# Side-chain preferences of a minibinder against an actinomycete Hsp90 ATPase activator-like protein

The binder covered a patch of β-strands and adjoining loops, where histidines, small residues and accessible backbone were bordered by charged side chains. This surface belonged to the Activator of Hsp90 ATPase homologue 1/2-like C-terminal domain-containing protein from Actinomycetes.

Target sequence: MTTADHDRIEREITIDAPVDRVWTLVSEPGWYINDKQITEHRIETRGEVTIVHDPTHGAFAMLVLELDEPRYAAFRWLIDADDPQSTSTLVEFWLTETDSGVVLKVAESGFASLDDSDANRRSRFEDHSDGWRIELELARDHLTRQDARA

Starting 66-residue minibinder: NEERIEELKQELKRLTRAIQETERMLRHARKDPEGAELPVYMLEEMAKELQAEYERVLREEERAKQ

Computed backbone of the complex, before any changes:
């Protein structure tokens, strides 16, 4: 794929799990901030902003835009945790039931409009592009394991 | 003490920046060890220390809110 403007990432994965189980995971703000396995995060609300604490990666600020259970969730991922007016990317999840399981699609967009240097915008896009592939695989492995049910 | 809680929040913010900068350095060092200013094992140790401090400060903030 040609990388004309580095603004939008799309990934999808098929997960052999009930849609309600997939929804429970992906509706949590910041569920995708992990190190090697899906982990539980400490969530704090500061006005309209949700702060996700992860001791491995630090704190992340998000706005919850829409939760249309069990089909669609949308969040803004703020570039500056201290400034809810800071620029952000839009993170969207779609869940579609099919004969082969649940298709989980993610899109993150708006990288080119972030208020940052050109180098930092590209670095963030590249990191997140690889990161979404990894996080979707972690989600699938987590949701389809027998012991994850316990 | 509201003033203490604010200090702890600012410390978590500083630690977040340090953790994320260390992670960026690690990604670079793993791709290009000869060009990196610090070896991977040092950056990994720095990350562990920062992560432990983050957890400690987060727990302290939780206690201060009680």
């Amino acid at each position: 794929m040609t990388t004309a403007d580095h603004d939008r990432i799309e990934r999808e994965i098929t997960i052999d799990a009930p849609v309600d189980r997939v929804w429970t995971l992906v509706s949590e703000p910041g569920w995708y901030i992990n190190d090697k396995q899906i982990t539980e995060h400490r969530i704090e609300t500061r006005g309209e902003v949700t702060i996700v604490h992860d001791p491995t990666h630090g704190a992340f600020a998000m706005l919850v835009l829409e939760l249309d259970e069990p089909r669609y969730a949308a969040f803004r991922w703020l570039i500056d945790a201290d400034d809810p007016q800071s620029t952000s990317t839009l993170v969207e999840f779609w869940l579609t039931e099919t004969d082969s399981g649940v298709v989980l699609k993610v899109a993150e967009s708006g990288f080119a409009s972030l208020d940052d240097s050109d180098a930092n915008r590209r670095s963030r896009f590249e990191d997140h592009s690889d990161g979404w592939r990894i996080e979707l695989e972690l989600a699938r492995d987590h949701l389809t394991r027998q012991d994850a049910r316990a | 003490n509201e003033e203490r809680i604010e200090e702890l929040k600012q410390e978590l913010k500083r630690l977040t920046r340090a953790i994320q900068e260390t992670e960026r350095m690690l990604r670079h060092a793993r791709k290009d060890p000869e060009g990196a200013e610090l070896p991977v094992y040092m950056l990994e140790e720095m990350a562990k220390e920062l992560q432990a401090e983050y957890e400690r400060v987060l727990r302290e903030e939780e206690r201060a809110k009680q």

The binder's first helix ran past target Arg46, Asp82 and the stretch from His57 to Ala59. Its second helix faced target Arg42, Glu44, His53, Pro55 and Thr56. Each round compared one edit with the incumbent, the best design up to that point. All structures and outcomes reflect a computed view of the interface, and none came from a laboratory measurement.

## Round 1: K13R

K13R, in the first helix, was expected to hurt badly. Binder Lys13 had rested against target Asp82 and formed a salt bridge with it, whereas the arginine variant could not be placed reliably. Since the charge was preserved, the larger guanidinium group may have fitted this site poorly.

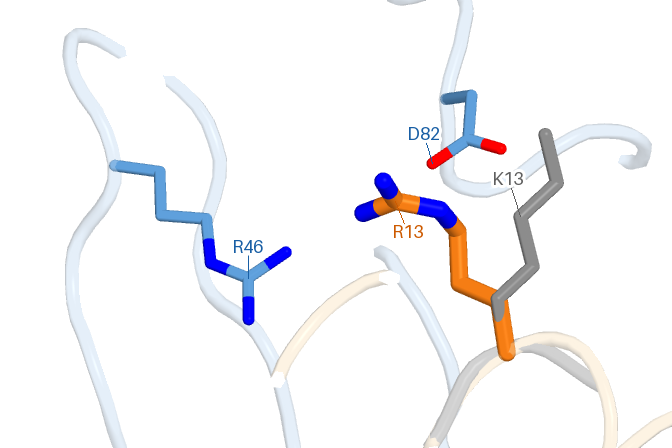
K13R laid onto the incumbent's pose near target Arg46 and Asp82, with the old side chain gray, the new one orange and target residues blue. Throughout, dashed lines are the polar contacts of just the one model drawn; the discussion ignores those that don't recur across predictions.

## Round 2: E23Y

The first-helix edit E23Y was expected to hurt. Binder Glu23 had lain against target His57 and hydrogen-bonded to it. With tyrosine, the binder's position became uncertain, possibly because the rigid ring was difficult to accommodate beside the histidine.

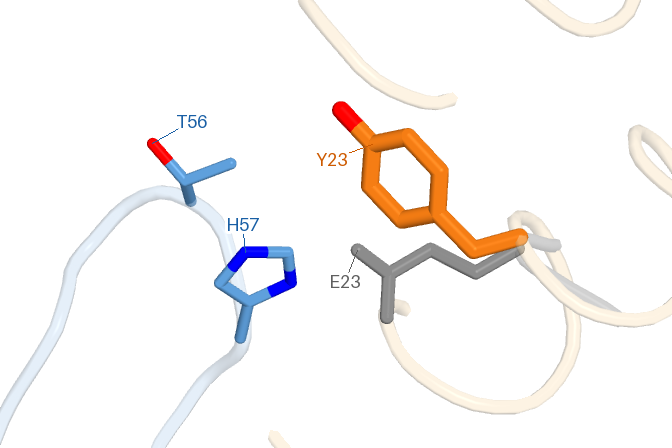
E23Y superposed on the incumbent's pose, with target Thr56 and His57.

## Round 3: Y54E

In the second helix, Y54E was expected to hurt severely. Binder Tyr54 had hydrogen-bonded to target His53 while covering Pro55 and Gly58, and no dependable arrangement emerged for the variant. An aromatic ring can lie flat over the backbone that a glycine leaves exposed, and a flexible carboxylate side chain probably could not replace it.

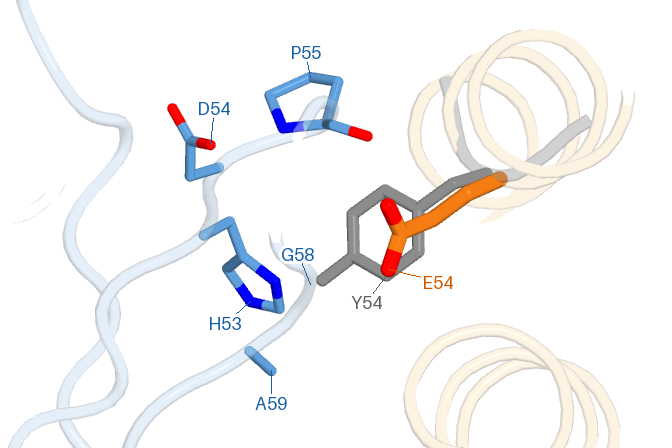
Y54E laid onto the incumbent's pose, with target His53, Asp54, Pro55, Gly58 and Ala59.

## Round 4: Q51T

Shortening a second-helix side chain through Q51T was expected to hurt. Binder Gln51 had leaned on the target loop at Pro55 and Thr56, but the threonine variant had no well-defined placement. Threonine may have lacked the necessary reach, and its β-branching is also less suited to a helix.

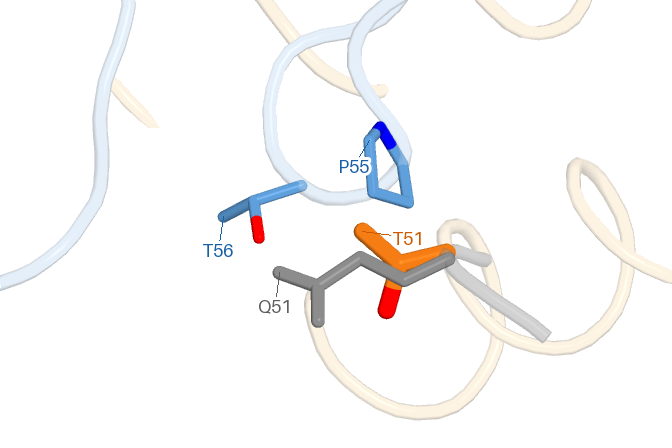
Q51T beside target Pro55 and Thr56.

## Round 5: R27N

R27N, late in the first helix, was expected to make little difference. Binder Arg27 had formed a salt bridge with target Asp127, while asparagine made no lasting contact. That pairing, away from the main patch, appeared dispensable. The starting design remained the incumbent.

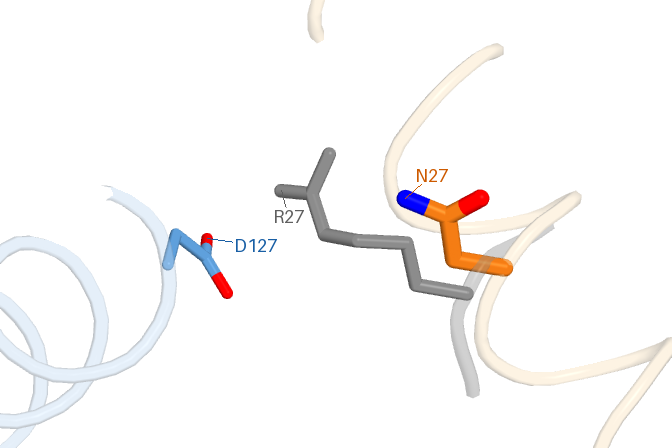
R27N with target Asp127.

## Round 6: R59D

The charge reversal R59D, in the second helix, was expected to help greatly and was carried forward. Binder Arg59 had lacked a stable partner on the target, whereas Asp59 formed a salt bridge with target Arg42. Elsewhere, binder Tyr54 gained packing against target His53, while binder Arg27 and Gln51 lost their packing against target Asp127 and Thr56, respectively. The likely benefit was electrostatic, as a charge that could repel the target arginine gave way to one that attracted it.

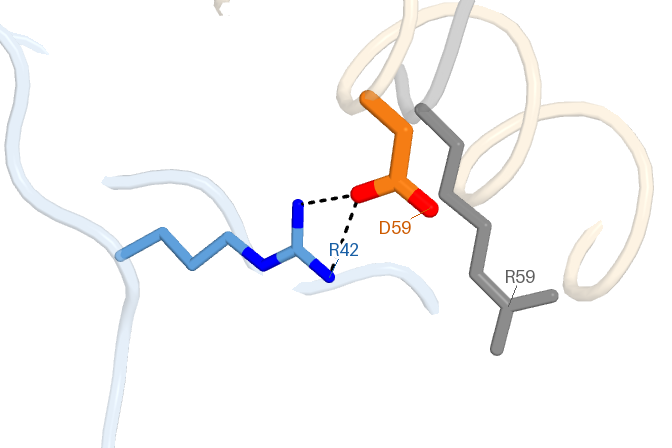
R59D with target Arg42.

## Round 7: Y54V

Made on the new incumbent, Y54V was expected to hurt. Binder Tyr54 had engaged target His53, Pro55 and Gly58, but the variant sat in a different orientation, with valine against target Ser113. The shift suggested that the tyrosine helped set the binder's position in a way that a small hydrophobic group could not.

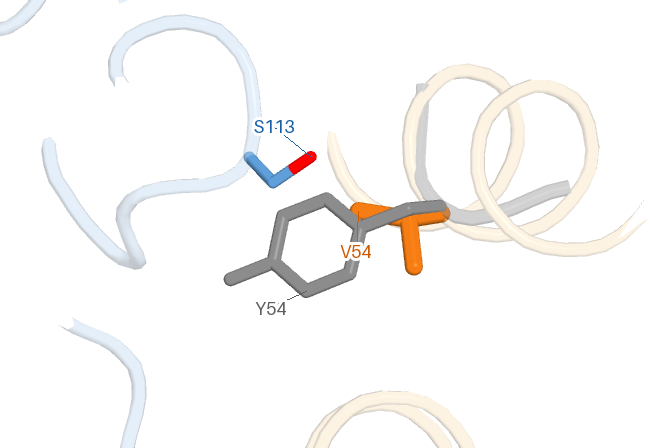
Y54V near target Ser113, with the incumbent laid onto the variant's pose.

## Round 8: T16R

T16R, midway along the first helix, was expected to hurt considerably. Binder Thr16 had sat against target Gly58 and hydrogen-bonded to the backbone of target Ala59. The arginine variant yielded no convincing complex. So close an approach to the target's main chain probably left too little room for a long side chain.

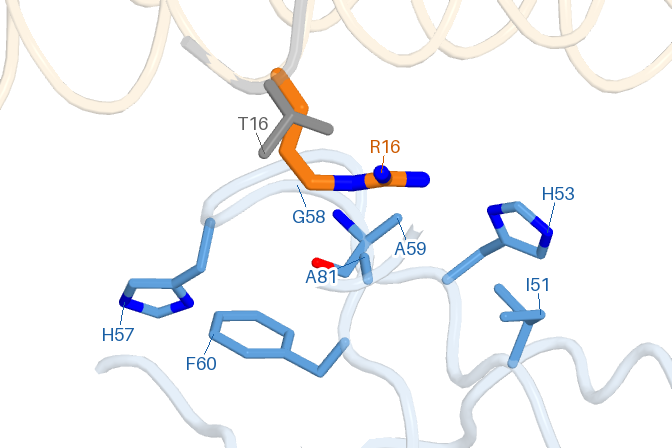
T16R laid onto the incumbent's pose, with target residues including His53, Gly58, Ala59 and Phe60.

## Round 9: E23L

E23L was expected to help, and this variant became the incumbent. Binder Leu23 gave up the glutamate's hydrogen bond to target His57 but nestled against both Thr56 and His57. Binder Gln51 gained packing and a backbone hydrogen bond at target Thr56, and binder Glu55 gained a salt bridge with target Arg42. In exchange, binder Gln51 and Tyr54 drew away from target Pro55, and binder Lys13 lost its packing against target Asp82.

Taken with the tyrosine result, this suggested that the site suited a moderately sized aliphatic group better than a large ring. The adjustments elsewhere may also have contributed.

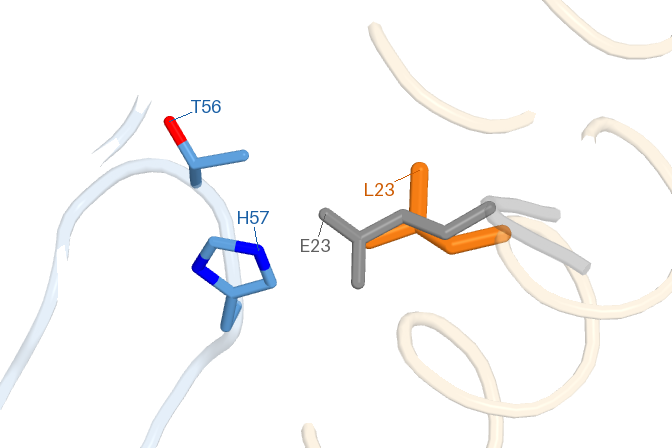
E23L beside target Thr56 and His57.

## Round 10: Y54I

Y54I was expected to hurt a great deal. In the incumbent, binder Tyr54 covered target His53 and Gly58 and hydrogen-bonded to His53 and the Ala59 backbone. With isoleucine, the modelled placement was unreliable. Hydrophobic bulk alone seemed a poor substitute for a flat ring tipped with a hydroxyl.

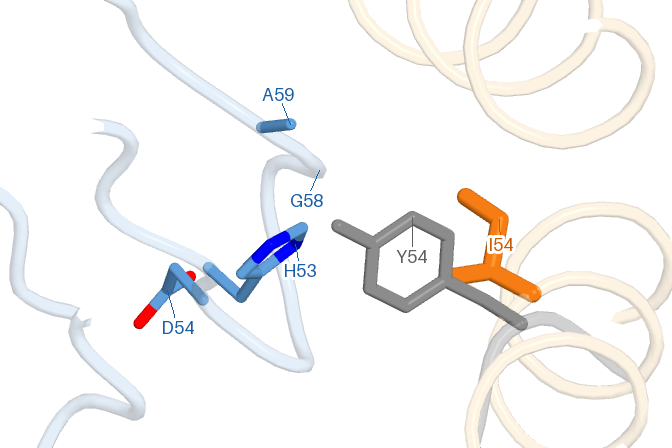
Y54I with target His53, Asp54, Gly58 and Ala59.

## Round 11: Q20H

In the first helix, Q20H was expected to hurt sharply. Binder His20 kept the glutamine's hydrogen bond to the backbone of target His57 and added contact with target Phe60, but binder Leu23 no longer touched His57. The stiffer ring may have disturbed neighbouring packing, although these modest changes did not explain the size of the penalty.

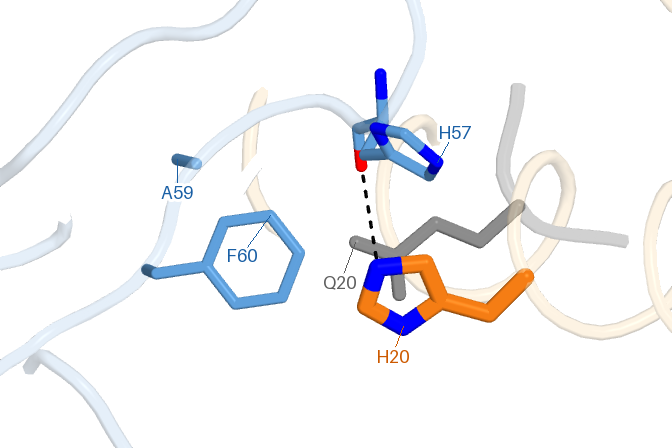
Q20H with target His57, Ala59 and Phe60.

## Round 12: Q51L

Q51L was expected to hurt substantially. Binder Leu51 still touched target Thr56 but could not reproduce the glutamine's hydrogen bond to its backbone. Binder Tyr54 also lost its bond to the target Ala59 backbone, and binder Lys65 came near the like charge of target Arg46. With both threonine and leucine disfavoured, the position appeared to need length and polarity together.

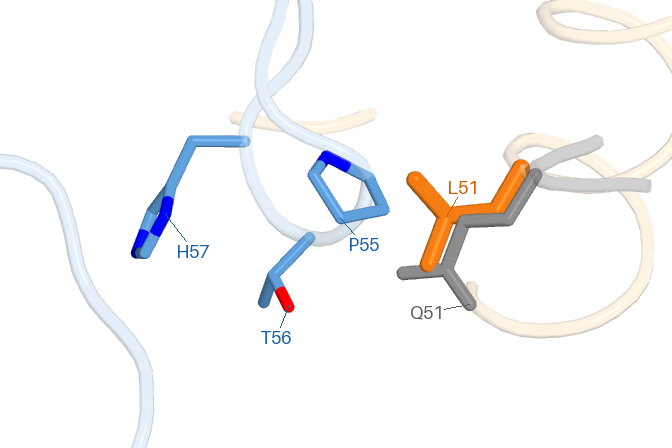
Q51L beside target Pro55, Thr56 and His57.

## Round 13: K9W

K9W, early in the first helix, was expected to help and joined R59D and E23L in the incumbent. Binder Lys9 had pressed its positive charge close to target Arg46. Tryptophan spread across target Arg46, Ile51, Ala59 and Ala81 and hydrogen-bonded to Asp82. Target Arg46 also exchanged a salt bridge with binder Glu61 for one with binder Glu6.

The indole plausibly suited this site by covering nonpolar surface while offering its NH to an acidic neighbour. That effect could not be separated from the relief of charge repulsion.

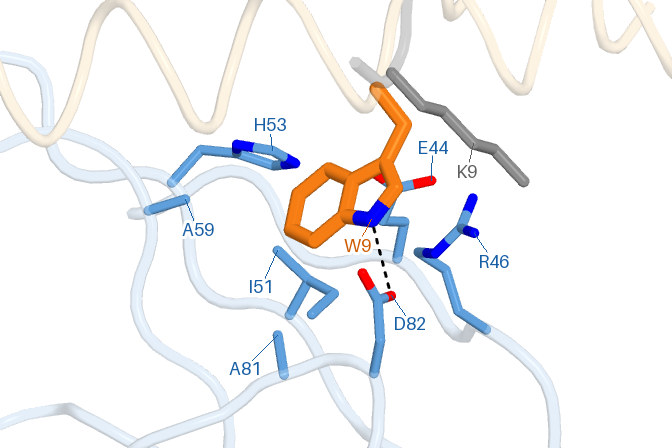
K9W among target residues including Arg46, Ile51, Ala59, Ala81 and Asp82.

## Round 14: L58E

The second-helix edit L58E was expected to hurt heavily. Binder Leu58 had been tucked against target Arg42 and His53. Glutamate formed a salt bridge with Arg42, but the packing was lost and the binder sat differently on the target. Nonpolar contact apparently mattered more here than another charge pair.

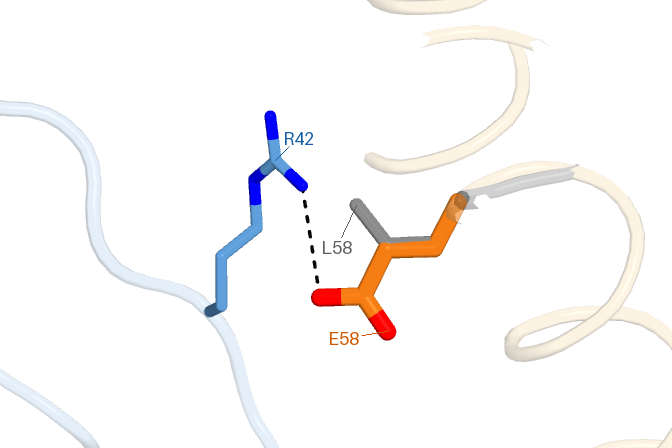
L58E near target Arg42, with the incumbent laid onto the variant's pose.

## Round 15: E62T

E62T, near the end of the second helix, was expected neither to help nor to hurt, and it was not kept. Binder Glu62 had formed a salt bridge with target Arg42, which threonine only grazed. Binder Glu55 and Asp59 already paired with that arginine, perhaps making this bridge redundant.

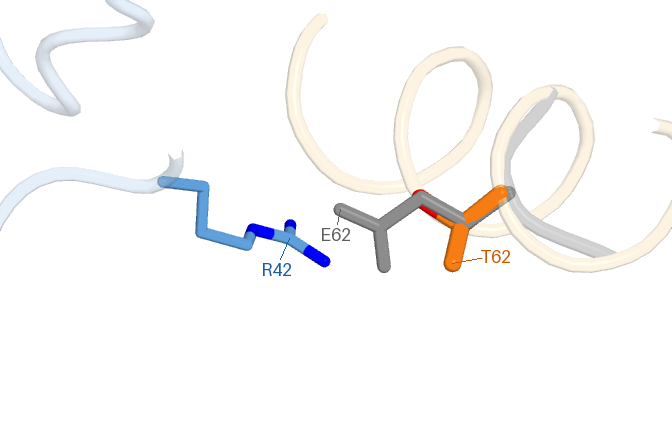
E62T with target Arg42.

## Round 16: Y54T

Y54T was expected to hurt. Binder Tyr54 had covered target His53, Gly58 and Ala59, with hydrogen bonds to the histidine and the alanine backbone. Threonine made no persistent contact, and binder Trp9 also lost touch with target Ala59. A hydroxyl on so short a side chain presumably could not reach the same partners.

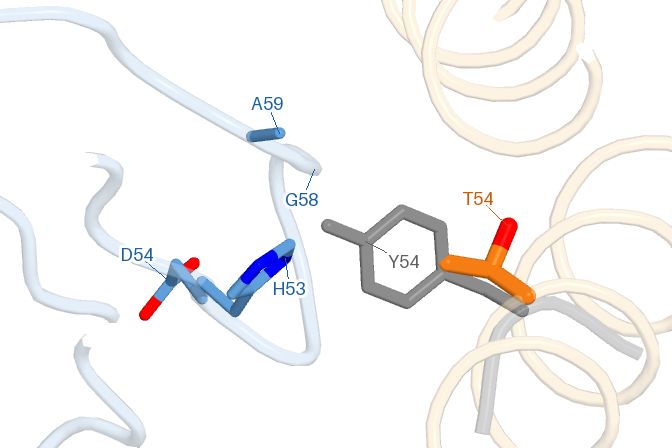
Y54T with target His53, Asp54, Gly58 and Ala59.

## Round 17: E55M

Little change was expected from E55M in the second helix, and the incumbent stood. Binder Met55 traded the glutamate's salt bridge with target Arg42 for nonpolar contact with target Pro55. Binder Glu62 settled against target Arg42, while binder Leu23 lost contact with target Thr56. These gains and losses may have roughly cancelled.

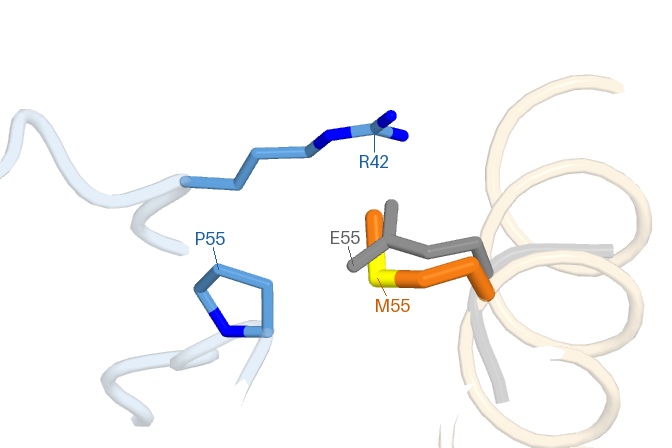
E55M with target Arg42 and Pro55.

## Round 18: E62W

E62W was expected to be about neutral and was not adopted. In place of the glutamate's salt bridge with target Arg42, binder Trp62 lay along target Arg42, Ile43 and Glu44. The broader contact brought no clear advantage, and the similar result with threonine pointed to a tolerant position.

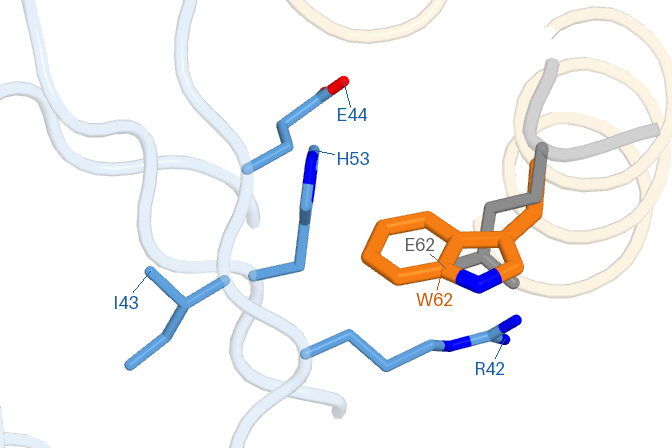
E62W with target Arg42, Ile43, Glu44 and His53.

## The resulting design

The best design combined R59D, E23L and K9W. It ranked far above the starting design, and its interface was predicted with confidence.

Final sequence: NEERIEELWQELKRLTRAIQETLRMLRHARKDPEGAELPVYMLEEMAKELQAEYERVLDEEERAKQ

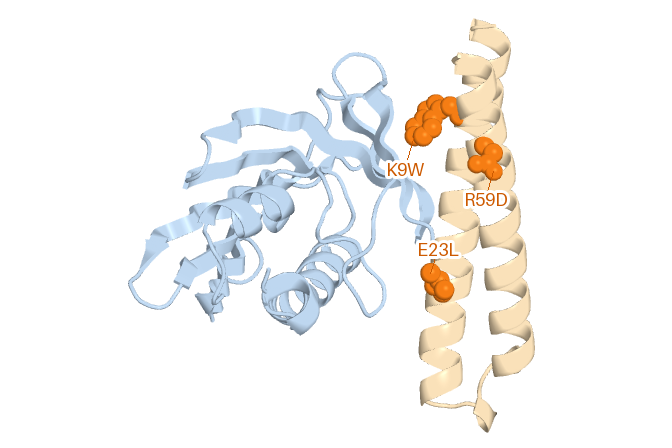
The whole final complex, with the target pale blue, the binder pale orange and the side chains changed by K9W, E23L and R59D as orange spheres.

## What the predictions favoured on this target

At the centre of the patch, the predictions favoured side chains that fitted closely against target His53 and the backbone from Thr56 to Ala59. Binder Tyr54 supplied both ring packing and hydrogen bonds, and it outperformed glutamate, valine, isoleucine and threonine, although no other aromatic residue was tried. Around it, the small Thr16 and the longer amides Gln20 and Gln51 of the binder hydrogen-bonded to the target backbone.

Nonpolar side chains were preferred on the flanks, provided their shapes matched. These were binder Trp9 over target Ile51, Ala59 and Ala81, binder Leu23 beside target Thr56, and binder Leu58 against target Arg42 and His53. Among the charges, the predictions strongly favoured binder Asp59 opposite target Arg42 and binder Lys13 opposite target Asp82. Binder positions 27, 55 and 62 each tolerated the loss of a salt bridge.

The modelled results argued against positive charge at binder positions 9 and 59, near the target's arginines, and against an acid at 58. They also disfavoured arginine at binder positions 13 and 16, histidine at 20, tyrosine at 23, and a short or nonpolar side chain at 51.